Q: The target is an archaeal DNA-binding protein, or one domain of it: MREIVQEWVDKGNSDFIAAKTLASKEGLENQTGFHCQQAIEKWLKAYLIKQGEEIRKIHDLTALVIDCEKYDSAFQELEPLVEGITDFAVEFRYPGGNATPEEVQDALNKTNKVRDFLIPKIE

The starting minibinder has 67 residues: QELTDEELDRQEEEEVEEFAEDIKKKFGDGAFDILEEVIKALEKDDTAWNKEQAERYKRVLELLKKQ

Where is the site?

A: It spans helical target residues, including D10, K11, S14, D15, T21, Q31, F34 and H35, and loops around K25–L28, I55–H59 and F92–R93. All structures and binding effects here are computed, not measured.

Q: Trial 1 is E12->D/W49->A. In binder helix 1, E12 forms a salt bridge with target K42; in helix 3, W49 rests against target D10 and K11. Should binding worsen?

A: No, it should improve greatly, and this becomes the working design. D12 loses the bridge, while A49 keeps both neighbors. A small side chain may fit better there, but the substitutions' effects cannot be separated.

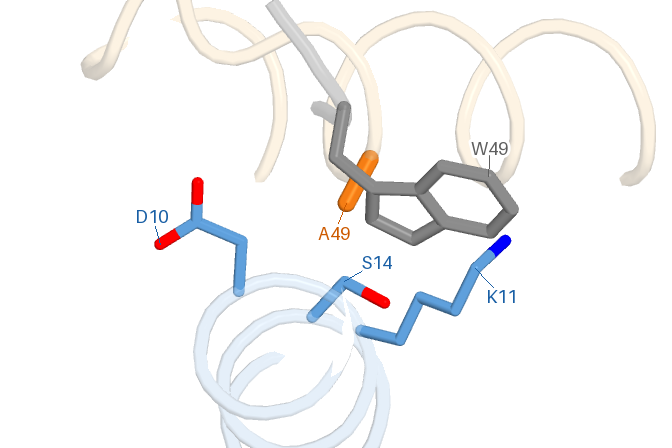
W49->A beside target D10, K11 and S14, with the old side chain gray, the new orange and target residues blue. In every panel, a dashed line is a polar contact in that particular model; the text counts only contacts that most of the models share.

Q: Would F19->K/Q53->N tighten or loosen the grip? F19 in helix 1 touches target Q31; Q53 in helix 3 hydrogen-bonds to target S14 and D15.

A: Loosen it, by prediction. K19 meets target F34 instead, and N53 bonds only to target S14, perhaps because the shorter amide cannot reach both partners.

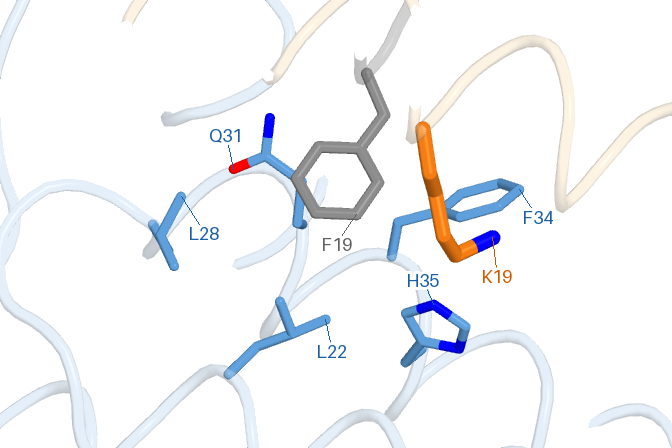
F19->K among target L22, L28, Q31, F34 and H35.

Q: Rate E2->N/T4->D, in the opening loop. E2 pairs with target R56, and T4 grazes target K57.

A: Predicted neutral, so it is not kept. N2 loses the salt bridge, which seems dispensable, and D4 stays peripheral.

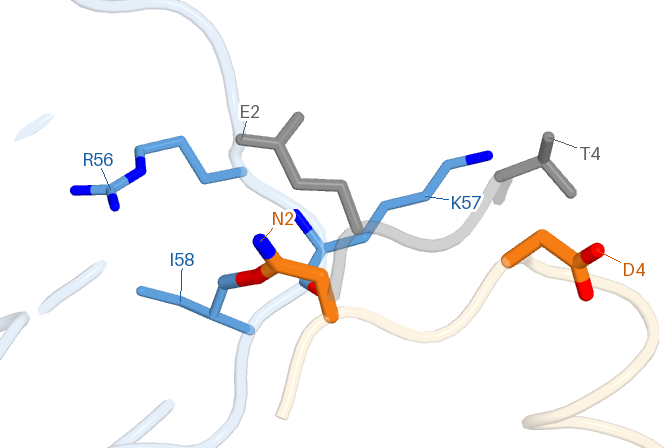
E2->N/T4->D near target R56, K57 and I58.

Q: Should E2->R/E52->D bind worse? It replaces the salt-bridge partners of target R56 and K11, the second on binder helix 3.

A: No, it should bind about the same. R2 lies against target K57, and D52 has no lasting contact. Neither bridge appears essential.

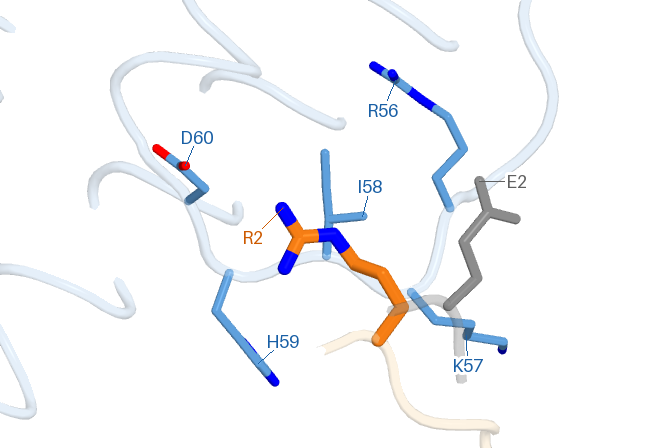
E2->R beside target R56 through D60.

Q: Would T4->A/L42->V tighten or loosen the hold? T4 skims target K57; L42 in helix 2 covers target S14 and I17.

A: Neither, the predictions suggest. A4 loses contact, while V42 retains target I17, which may be hydrophobic contact enough.

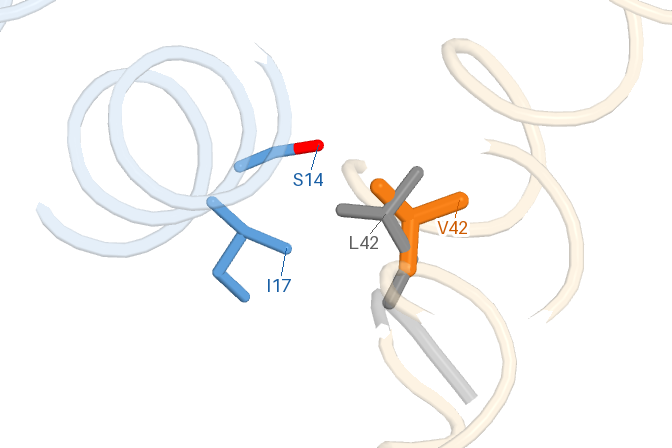
L42->V with target S14 and I17.

Q: Rate E15->L/Q53->S. E15 in helix 1 leans on target F34; Q53 bonds to target S14 and D15.

A: Harmful, as modelled. L15 keeps its neighbor, but S53 only brushes target S14. Serine is probably too short to make glutamine's bonds.

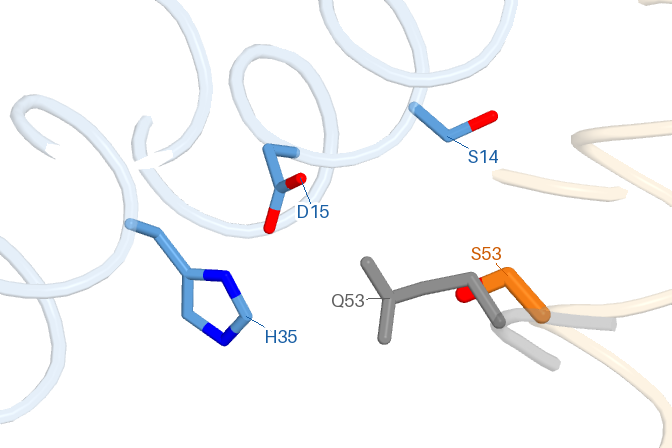
Q53->S with target S14, D15 and H35.

Q: Should A49->G/Y57->V, both in helix 3, bind worse? A49 touches target D10 and K11; Y57 rests against and hydrogen-bonds to target H35.

A: Yes, far worse by prediction, with no reliable bound arrangement to inspect. Glycine may destabilize the helix, and valine lacks tyrosine's ring and hydroxyl; either could matter.

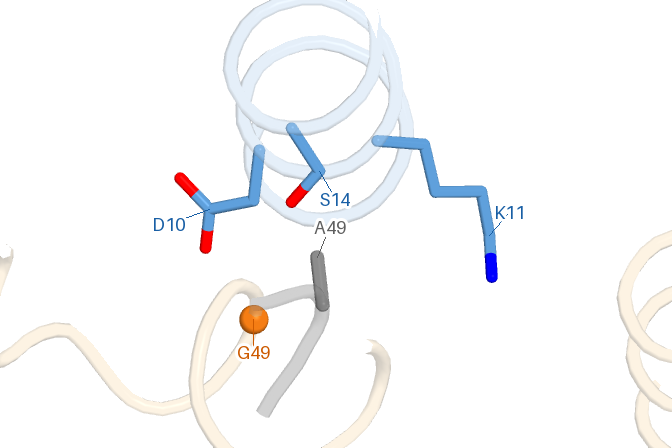
A49->G with target D10, K11 and S14.

Q: Would E2->N/L8->F strengthen or weaken binding? E2 pairs with target R56; L8 in helix 1 contacts target K57.

A: Neither is expected. N2 makes only glancing contacts, while F8 meets target K57 and H59. There seems to be room for a ring without clear benefit.

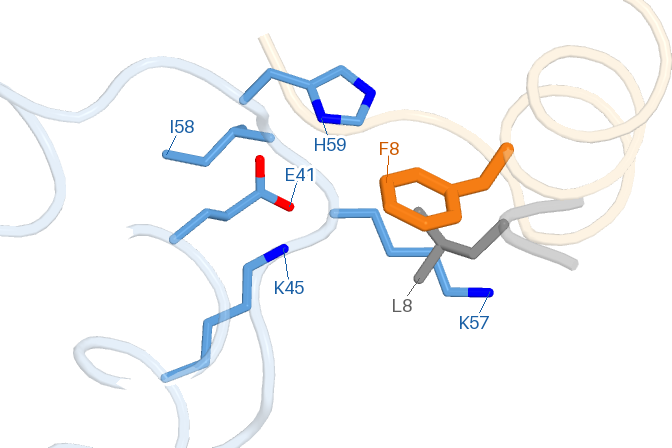
L8->F near target K57, I58 and H59.

Q: Rate F19->Y/I34->V. F19 meets target Q31; I34 in helix 2 nestles against target T21, K25 and L28.

A: Predicted harmful. Y19 adds target F34, but V34 holds only target K25. Thinner packing or the added hydroxyl could be responsible.

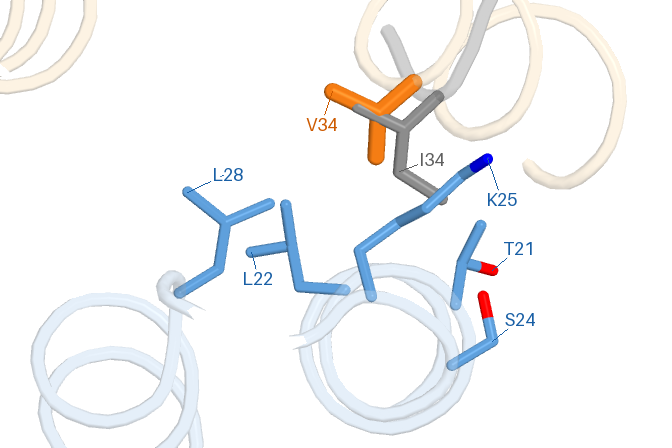
I34->V among target T21, K25 and L28.

Q: Should L3->W/Q53->H bind worse? In the opening loop, L3 shares a backbone hydrogen bond with target K57; Q53 bonds to target S14 and D15.

A: Yes, weaker binding is predicted. W3 disengages, and H53 bonds only to target S14. Both rings may fit their positions poorly.

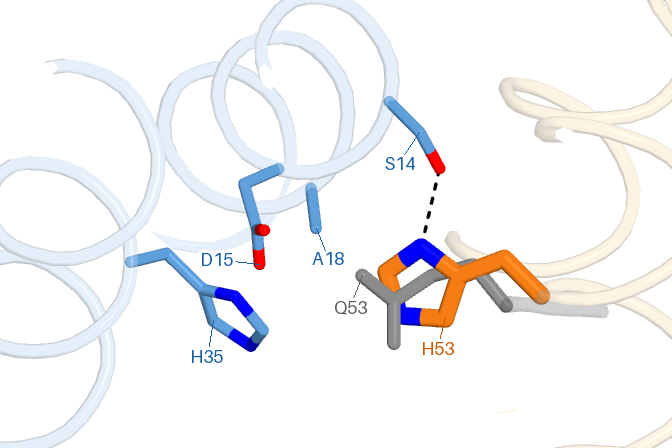
Q53->H with target S14, D15, A18 and H35.

Q: Would D5->N/E15->L, in helix 1, tighten or loosen the grip? D5 forms a salt bridge with target K57; E15 touches target F34.

A: Neither, as computed. N5 loses the bridge, and L15 keeps its contact. This tolerance of E15->L suggests that Q53->S caused the loss in trial 6.

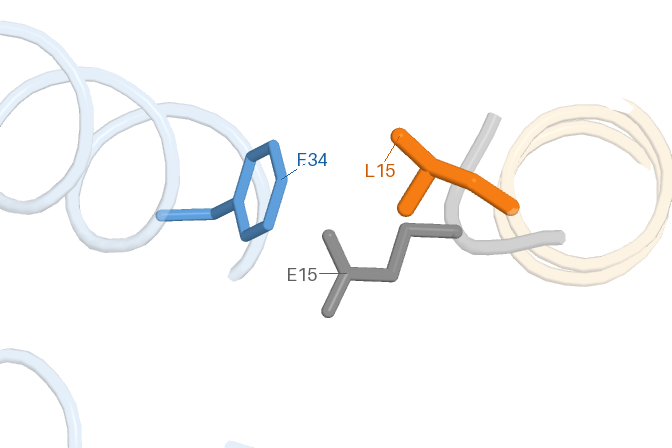
E15->L beside target F34.

Q: Rate E17->R/D22->H, also in helix 1. E17 has no lasting target contact; D22 hydrogen-bonds to target N30.

A: Strongly beneficial by prediction, so both join the working design. H22 bonds to the backbone of target G27, and binder E37 gains a salt bridge with target K25. R17 stays clear. The new bond or the reduced negative charge may help, though neither substitution is tested alone.

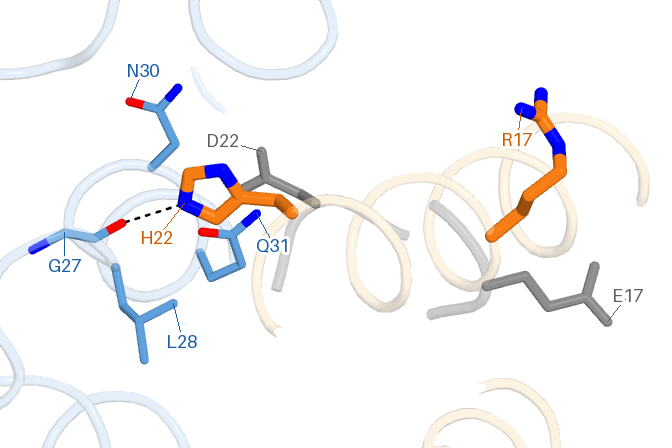
E17->R/D22->H with target G27, L28, N30 and Q31.

Q: Should K51->A/Q53->L bind worse than this new working design? K51 in helix 3 is off the interface; Q53 still bonds to target S14 and D15.

A: Yes, worse is expected. A51 stays clear, and L53 touches target S14, D15 and H35. Its side chain cannot hydrogen-bond, a likely drawback on this polar patch.

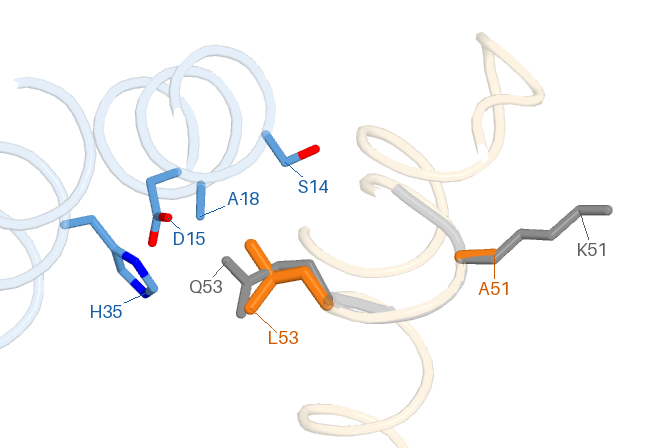
K51->A/Q53->L with target S14, D15, A18 and H35.

Q: Would E52->Y/Q53->L tighten or loosen the hold? Besides that same glutamine, it replaces the salt-bridge partner of target K11.

A: Loosen it, as modelled. Y52 finds no stable partner, and L53 rests on target S14 and H35. The missing hydrogen bonds are again a plausible cause.

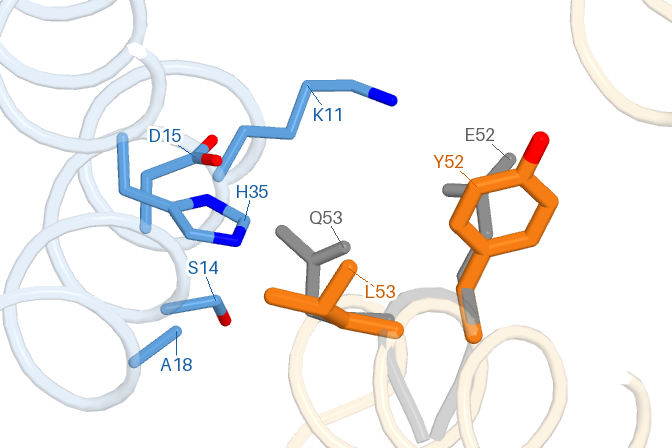
E52->Y/Q53->L with target K11, S14, D15 and H35.

Q: Rate R59->K/K65->R, at helix 3 positions without steady target contact.

A: Predicted harmful. Both new residues remain off the interface, so the contacts don't explain it.

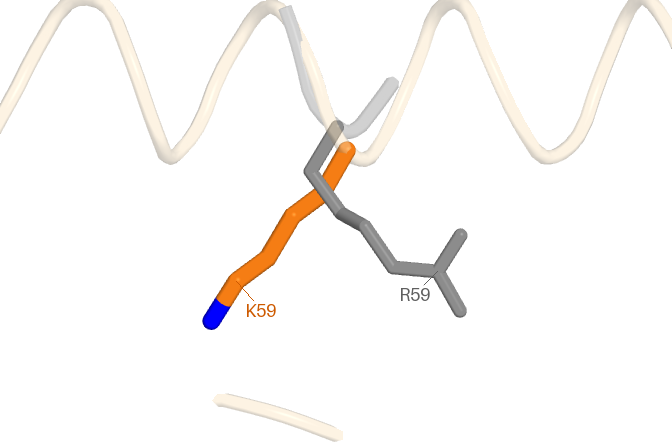
R59->K, with no target residue close enough to draw.

Q: Should E2->Q/E14->V bind worse? E2 now skims target I55 through I58; E14 in helix 1 has no lasting target partner.

A: Yes, by prediction. Neither new residue engages the target, while binder L3 and Q11 lose hydrogen bonds to target K57 and H59, suggesting an indirect effect.

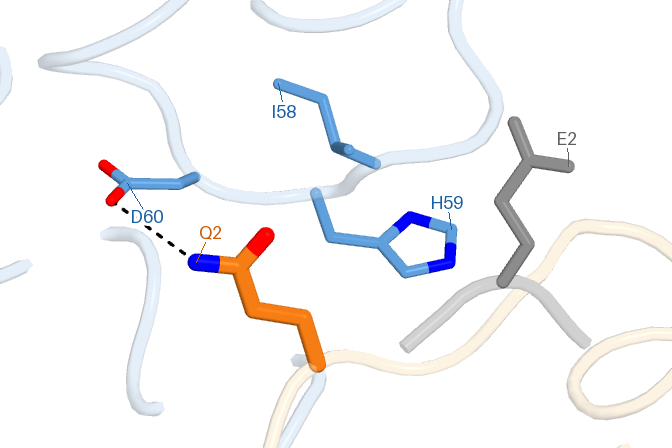
E2->Q near target I58, H59 and D60, with the old binder laid onto the new pose.

Q: Would F19->M/K26->R tighten or loosen the grip? F19 touches target Q31; K26 in helix 1 grazes target E26 and G27.

A: A large loosening is predicted. M19 keeps its neighbor, and R26 bonds to target N98 and the G27 backbone. Binder H22 loses its bond there, and binder E37 its salt bridge. Arginine may displace histidine, or the missing ring may matter.

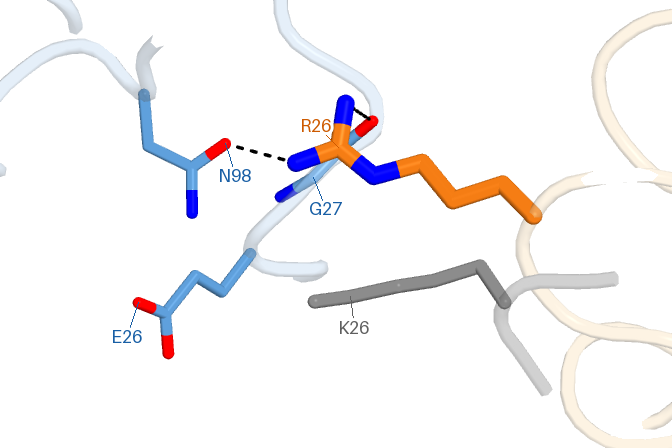
K26->R with target E26, G27 and N98.

Q: Rate E14->R/E52->R. E14 is off the interface; E52 pairs with target K11.

A: Harmful, as computed. Neither arginine makes lasting contact. Losing that bridge is tolerated in trial 4, so bulk or positive charge near target K11 may be the trouble, though R14 could contribute.

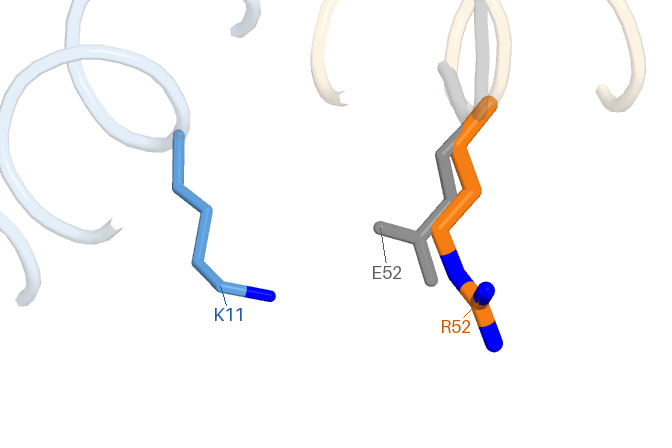
E52->R beside target K11.

Q: Which design is best overall?

A: The one from trial 12, carrying E12->D/E17->R/D22->H/W49->A. It has a confidently modelled interface and is predicted to bind far better than the start: QELTDEELDRQDEEEVREFAEHIKKKFGDGAFDILEEVIKALEKDDTAANKEQAERYKRVLELLKKQ

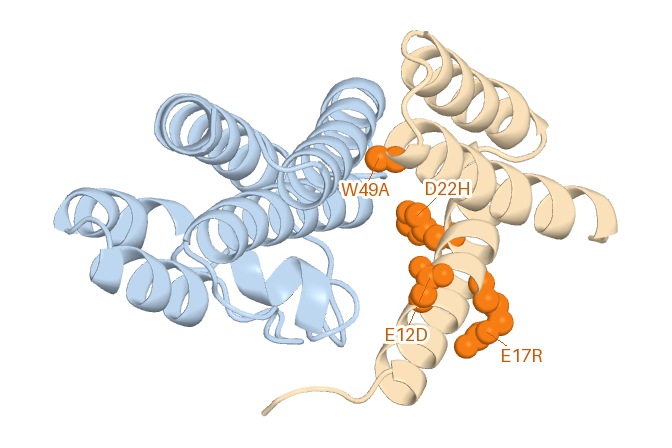
The final complex, with the target pale blue, the binder pale orange and side chains changed from the start as orange spheres.

Q: What does this target want from a binder?

A: The predictions favor glutamine at binder position 53, reaching target S14 and D15, flanked by small A49 against target D10 and K11 and aromatic Y57 at target H35. They also favor F19 against target Q31, hydrophobic I34 against target K25 and L28, H22 bonding to the target G27 backbone, and acidic E37 paired with target K25. Binder L3 holds target K57 through its backbone.

Binder positions 4, 5, 8, 15 and 42 appear more forgiving. Since every trial pairs substitutions, individual blame is uncertain, but the predictions discourage replacing binder Q53 or F19, trimming I34, A49 or Y57, and placing bulkier residues at 3, 26 or 52.